The target is a DUF2087 domain-containing protein from Hyphomicrobiales, possibly just one domain of it.

Target sequence: MSALIEPRQLARVARCFDAKGRLQRWPSKRSDQLLVLWVVWWQLPGDRQMSEMDVSGLLKGWHDYEDYALLRRELVDLDLLRRTPDGRVYIKINQNMPEDAKQLAEMFG

The binder is an 83-residue minibinder that meets the target with two helices.

Starting sequence: SEEEEEILINFLEDLRRAERIFIYQVKKVIEEAKKKAKKESAEEAIEEAKKKIEKLIKDFKELLEYAVEYLIEEIEELIKKAQ

Modelled complex:
């Protein structure tokens, strides 16, 4: 248990998600943004090809955040999603989820 | 009103989330303690687990305090809007 999230950060990041576990707000702190991105990545289906529309549809539960293109960009930049050069296909990249992100994901069950 | 219900639902979900992480964390401490007891000393494993669980209880209490803070803040905003 060496990598525990501090309770303040855990509470803050959890409130970026609504009661149903959908992301409703993009946090301002980079450390919080990284945790959010890991949870979003964790929610994506693995080992299948997705169109841009497929990815956007999965992300569209964002009521108060209008730029889900930002999430796609961030996921690609962090090597959590791979996009083909023509932009037509996205594939979830299998990565080792850090322990603090796993703890956050467990809150959403 | 629907706003009042939503505030209370958010508070209850904060409590449920704190419970989930506490259970997850305690289970991991127990797993570590079982492994350590097999390889070293059960007495040392129990002592270490006790310290970790005491910290987890402190963290759980802190999460509950944040849930109360959020609840009060949301109620205060609701009252201000009524003015």
């Amino acid at each position: 248990m060496s990598a525990l999230i501090e309770p303040r950060q855990l509470a803050r990041v959890a409130r970026c998600f609504d009661a149903k576990g959908r992301l409703q707000r993009w946090p301002s702190k980079r450390s919080d943004q990284l945790l959010v991105l890991w949870v979003v990545w964790w929610q994506l289906p693995g080992d299948r090809q997705m169109s841009e529309m497929d990815v956007s549809g999965l992300l569209k539960g964002w009521h108060d955040y209008e730029d889900y293109a930002l999430l796609r960009r961030e996921l690609v930049d962090l090597d959590l999603l791979r996009r083909t050069p023509d932009g037509r296909v996205y594939i979830k990249i299998n990565q080792n989820m850090p322990e603090d992100a796993k703890q956050l994901a467990e809150m959403f069950g | 009103s629907e706003e009042e219900e939503e505030i209370l639902i958010n508070f209850l979900e904060d409590l449920r989330r704190a419970e989930r992480i506490f259970i997850y964390q305690v289970k991991k401490v127990i797993e570590e303690a079982k492994k350590k007891a097999k390889k070293e000393s059960a007495e040392e494993a129990i002592e270490e687990a006790k310290k970790k669980i005491e910290k987890l209880i402190k963290d759980f209490k802190e999460l509950l305090e944040y849930a109360v803070e959020y609840l009060i803040e949301e109620i205060e905003e609701l009252i201000k809007k009524a003015q």

The site joins the target's two ends, offering nonpolar Leu4, Pro7, Leu10, Met107 and Phe108 beside positively charged Arg8 and Arg15. Nothing here has been made or tested: all structures and binding effects are computed. Each step mutates the template, the best design so far.

Step 1 combines D59Y and E74Q. On the binder's second helix, Asp59 touches target Pro7 and Glu74 forms a salt bridge with target Arg15. True or false: the variant binds less well than the template?

Result: True, as predicted here. Tyr59 spreads over target Leu4, Ile5 and Pro7, but Gln74 makes no lasting contact. Losing the salt bridge may outweigh the added packing.

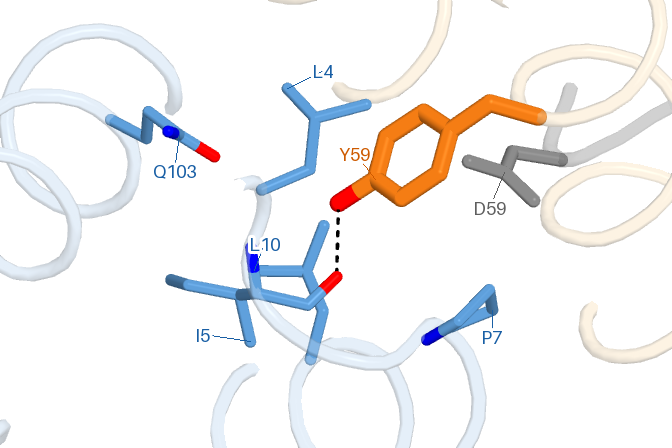
D59Y near target Leu4, Ile5 and Pro7, with the old side chain gray, the new one orange and target residues blue. Each close-up shows one of several predicted models, with close polar atoms joined by dashes; only those that persist from model to model count as bonds in the text.

Step 2 pairs R20Q with L63A. Binder Arg20, on the first helix, hydrogen-bonds to target Met107's backbone, while Leu63 touches target Pro7 and Leu10. Would these mutations be worth keeping?

Result: No, predicted binding falls sharply. No reliable bound arrangement emerges, and either mutation could be responsible.

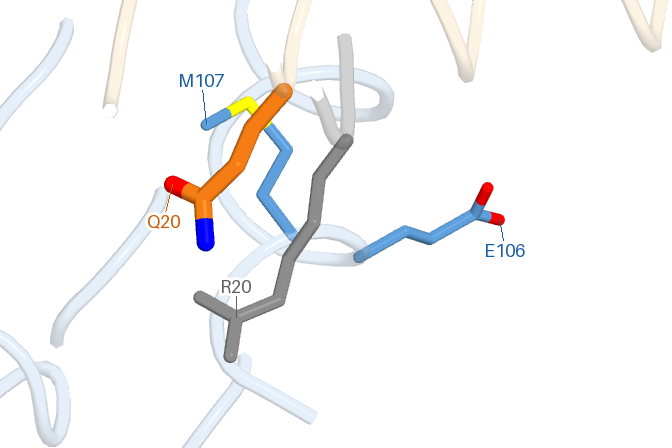
R20Q beside target Glu106 and Met107.

Step 3 tries R20K and K35E, both on the first helix. Binder Arg20 rests against target Met107; Lys35 has no regular partner. Would you call this a gain or a loss?

Result: Seemingly a gain in predicted binding, and both mutations enter the template. Lys20 hydrogen-bonds to the backbone of Gly109, the target's final residue, while Glu35 makes no lasting contact. Lysine may suit this chain end, though its contribution is not isolated.

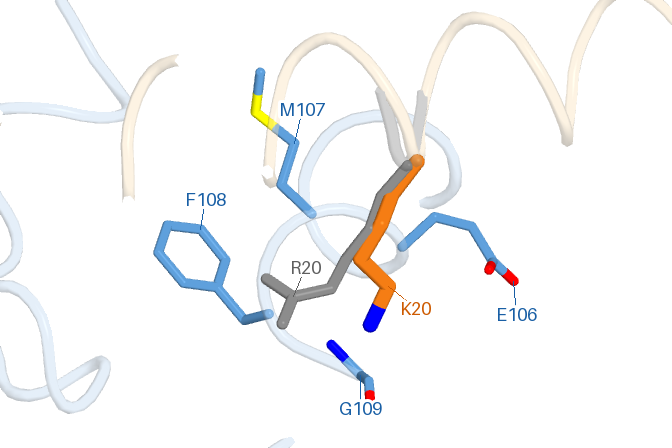
R20K with target Met107, Phe108 and Gly109.

Step 4 brings K52D and D59Y to the second helix. Binder Lys52 has no stable contact, and Asp59 touches target Pro7. What verdict would you give?

Result: Favourable; predicted binding rises, and both are carried forward. Asp52 touches target Met1. Tyr59 covers target Leu4, Ile5, Pro7 and Leu10 and hydrogen-bonds to Ile5's backbone. A large ring plausibly suits this nonpolar patch, which casts suspicion on E74Q in step 1.

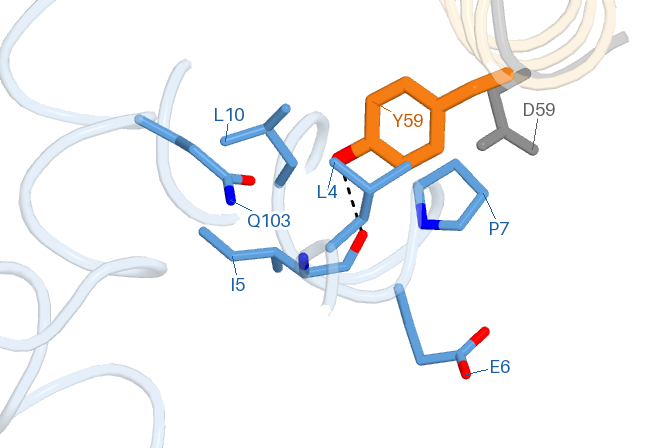
D59Y among target Leu4, Ile5, Pro7 and Leu10.

Step 5 is R17Q. Binder Arg17, on the first helix, hydrogen-bonds to the backbone of target Ala14 and Asp18 and lies against Met107 and Phe108. Where should the variant rank?

Result: Below the template in predicted binding. Gln17 keeps only the contact with target Met107, probably lacking arginine's reach and hydrogen-bonding capacity.

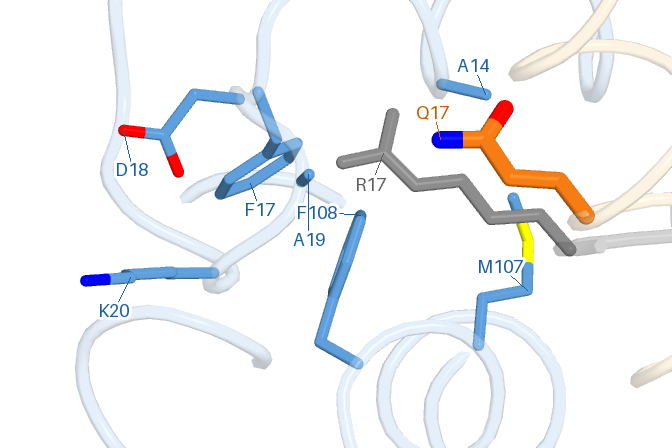
R17Q near target Ala14, Asp18, Met107 and Phe108.

Step 6 joins E13H and Y70F. Binder Glu13, on the first helix, touches target Ala19; Tyr70, on the second, lies against target Ala11 and Arg15. Is this an upgrade?

Result: No, a predicted downgrade. Both replacements keep the same partners, so the contacts do not explain it.

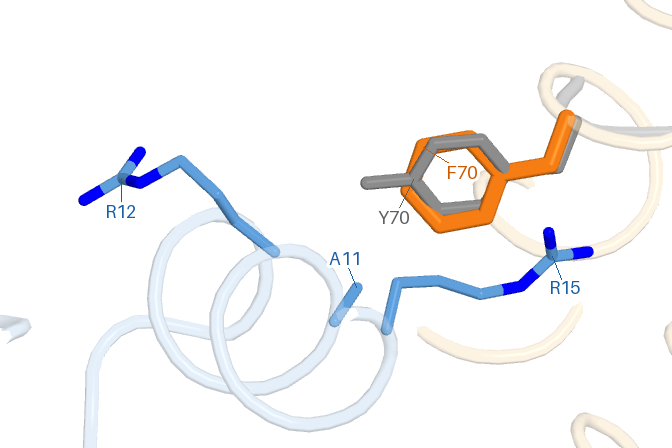
Y70F beside target Ala11 and Arg15.

Step 7 tries E13S, again where the binder touches target Ala19. True or false: the variant no longer binds as well as the template?

Result: False; predicted binding is about equal, and the template stays. Ser13 still touches target Ala19, suggesting that glutamate's charge is dispensable here.

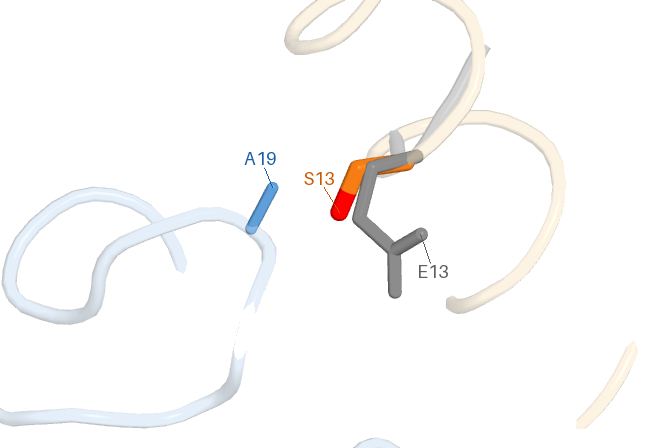
E13S next to target Ala19.

Step 8 is E74K, at the binder's salt bridge to target Arg15. If adopted, would it be worth keeping?

Result: No, predicted binding drops steeply. Lys74 finds no partner, and binder Arg17 and Tyr70 lose their contacts with target Ala14 and Ala11, respectively. Replacing attraction with likely repulsion fits this result and echoes step 1.

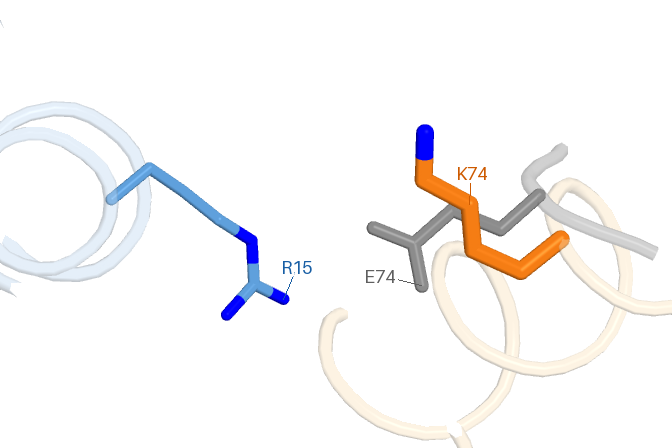
E74K and target Arg15.

Step 9 makes E62L on the second helix, where binder Glu62 touches target Pro7. Is that a gain or a loss, in your view?

Result: A predicted gain, and Leu62 joins the template. It also touches target Pro7, whose nonpolar ring probably suits leucine better than a charged neighbour. Binder Arg17 meanwhile trades target Asp18 and Met107 for packing against Ala14 and Arg15, despite the latter's like charge.

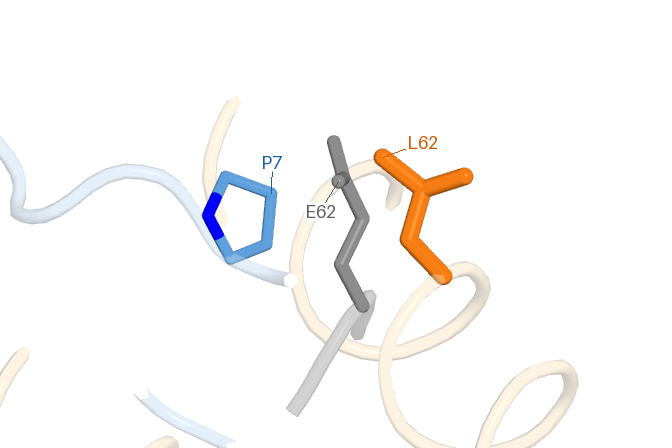
E62L against target Pro7.

Step 10 combines L56F and L62M on the second helix. Binder Leu56 contacts target Met1 and Leu4, and Leu62 contacts target Pro7. What is your verdict?

Result: Strongly unfavourable for predicted binding. The binder docks differently: Phe56 has no consistent partner, and Met62 meets target Met1, Gln103 and Met107. Both replacements are nonpolar, so shape may be the problem.

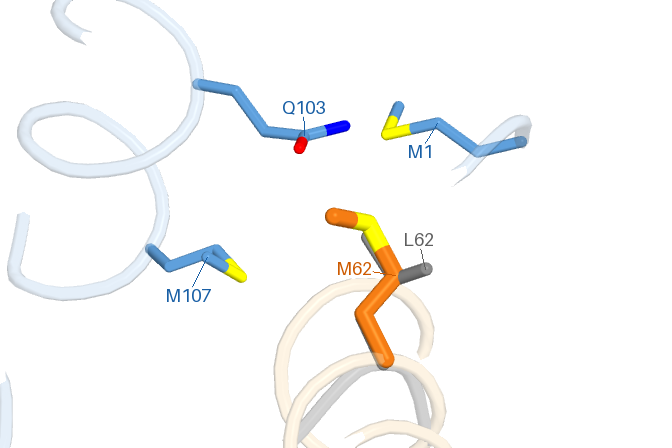
L62M with target Met1, Gln103 and Met107, the two binders overlaid.

Step 11 pairs K20I with L63E. Binder Lys20 now hydrogen-bonds to target Met107's backbone and touches Phe108; Leu63 sits on target Pro7. How should this rank?

Result: Far below the template in predicted binding, with no dependable docking. Isoleucine's side chain cannot hydrogen-bond, and glutamate brings charge to a nonpolar patch; either could matter.

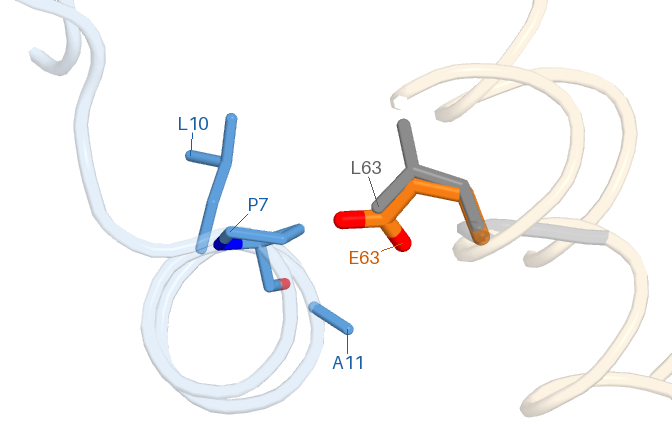
L63E near target Pro7, Leu10 and Ala11, the two binders overlaid.

Step 12 tests L63A alone, at the same contact with target Pro7. Is it an upgrade?

Result: No, a large predicted downgrade. Ala63 only grazes target Pro7, so leucine's bulk appears necessary. This mutation may also account for much of step 2.

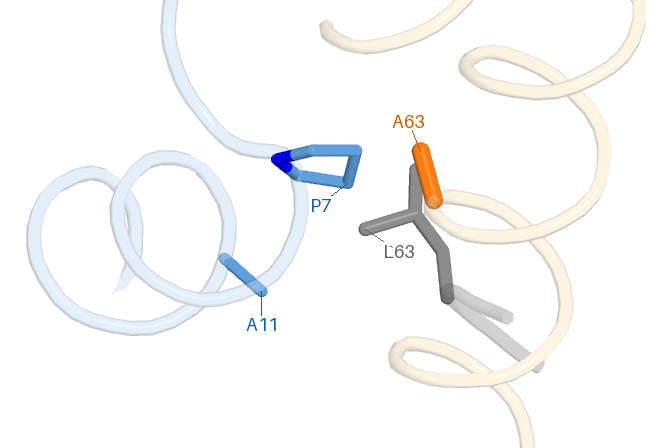
L63A beside target Pro7 and Ala11.

Step 13 revisits R17Q on the current template, where binder Arg17 hydrogen-bonds to target Ala14's backbone and touches Ala14, Arg15 and Phe108. True or false: the variant binds less well?

Result: True, much less well in the prediction. Gln17 hydrogen-bonds to the backbone of target Ala14 and Phe17, but the binder sits differently. Arginine's long reach may help fix its orientation.

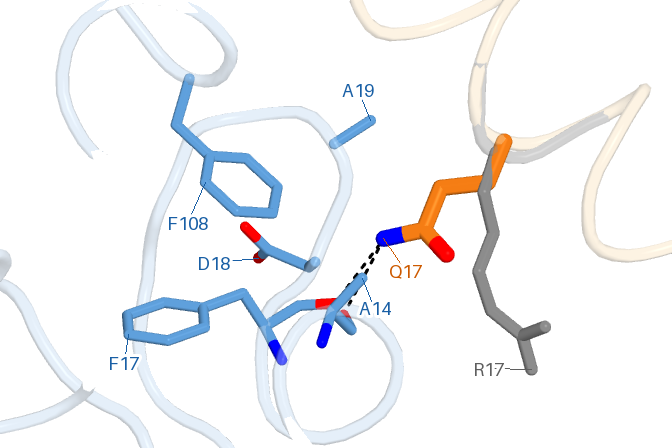
R17Q near target Ala14, Phe17 and Phe108, the two binders overlaid.

Step 14 applies L62A and L63S to the neighbouring binder leucines on target Pro7. Would these be worth keeping?

Result: No, predicted binding declines steeply. Ala62 still touches target Pro7, but Ser63 merely brushes Pro7 and Leu10. As in step 12, lost nonpolar bulk is the likely cause.

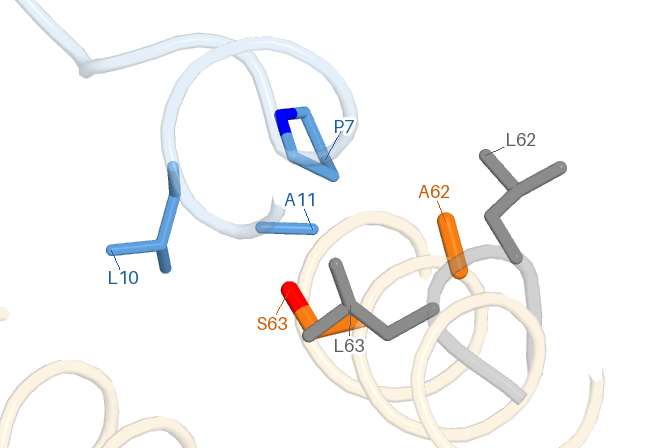
L62A and L63S around target Pro7, Leu10 and Ala11.

Step 15 combines R17Y and Y70D. Binder Arg17 spans target Ala14, Arg15 and Phe108, and Tyr70 rests on target Arg15. Do you expect a gain or a loss?

Result: A large predicted loss. Asp70 forms salt bridges with target Arg8 and Arg15, and Tyr17 hydrogen-bonds to the backbone of target Phe17 and Asp18. However, binder Lys20 loses target Met107 and Phe108, and binder Ile21 also loses Phe108. The new bonds apparently cannot compensate.

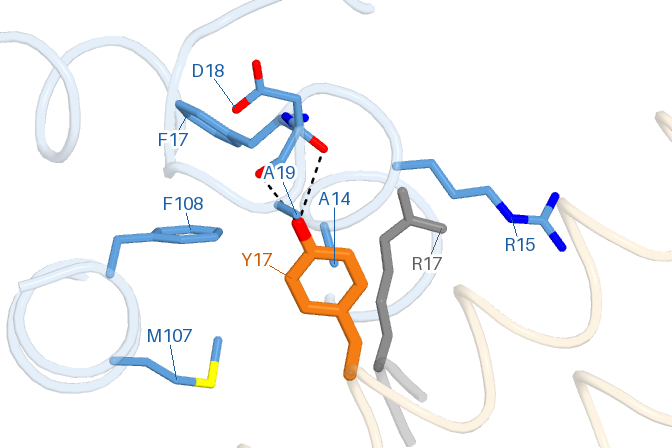
R17Y among target Ala14, Phe17, Asp18 and Phe108.

Step 16 tries S41G and K55V. Binder Ser41 lies in a loop without regular target contact; Lys55, on the second helix, touches target Met1. What verdict fits?

Result: Neutral; predicted binding is essentially flat, and the template stays. Val55 keeps the contact with target Met1 and Gly41 adds none, suggesting tolerant positions.

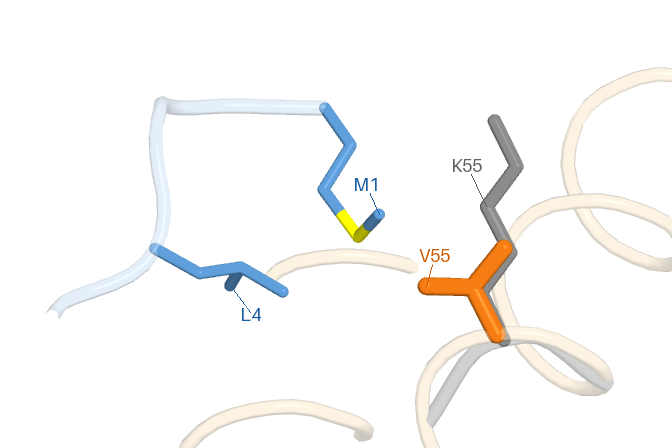
K55V near target Met1 and Leu4.

Step 17 pairs I21L with D52F. Binder Ile21, on the first helix, touches target Leu10, Met107 and Phe108, and Asp52 touches target Met1. Where does the variant rank?

Result: Far below the template in predicted binding. The binder shifts, with Leu21 meeting target Gln103 and Met107 while Phe52 stays on Met1. Binder Lys20 loses its partners too. Isoleucine's branching may fit better, though D52F could also contribute.

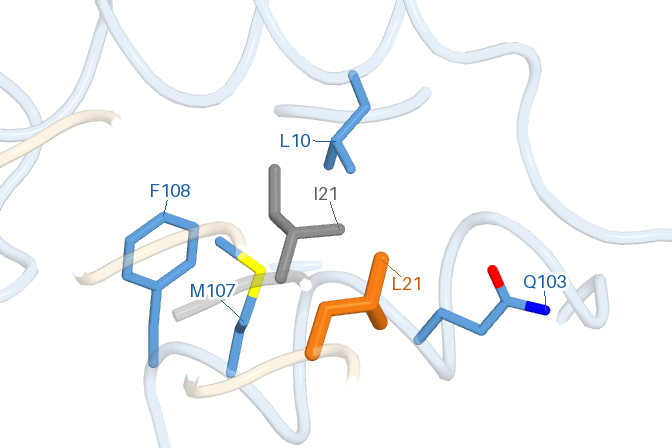
I21L among target Leu10, Gln103, Met107 and Phe108.

The best design comes from step 9 and carries R20K, K35E, K52D, D59Y and E62L. It has a confidently modelled interface and is predicted to bind far better than the start.

Final sequence: SEEEEEILINFLEDLRRAEKIFIYQVKKVIEEAKEKAKKESAEEAIEEAKKDIEKLIKYFKLLLEYAVEYLIEEIEELIKKAQ

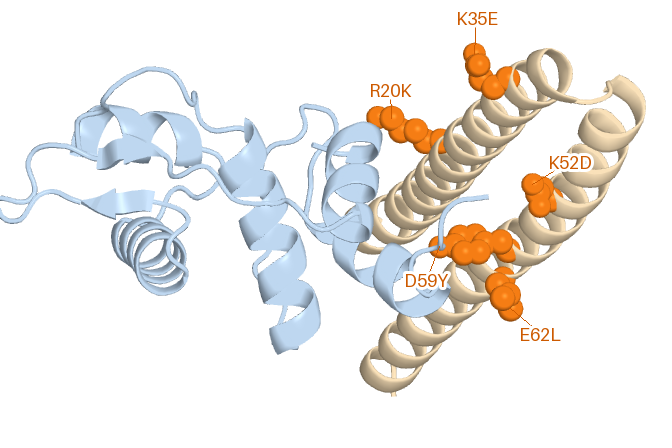
The final complex, with the target pale blue, the binder pale orange and side chains that differ from the start as orange spheres.

The predictions favor nonpolar cover for the target's Leu4, Pro7 and Leu10, supplied by binder Tyr59 and leucines at 56, 62 and 63. On the first helix, they favor Arg17 reaching the target's backbone, Lys20 hydrogen-bonding near its chain end and Ile21 against Leu10, Met107 and Phe108. The evidence is firmest for positions 17, 62 and 63, each tested alone.

Around target Arg15, they favor binder Tyr70 and an acid at 74, although the final model's salt bridge to Arg15 comes from binder Asp14. Positions 13, 41 and 55 allow some variation. The predictions argue against shrinking Leu63, replacing Arg17, putting positive charge at 74, or adding salt bridges at the expense of contacts with target Met107 and Phe108.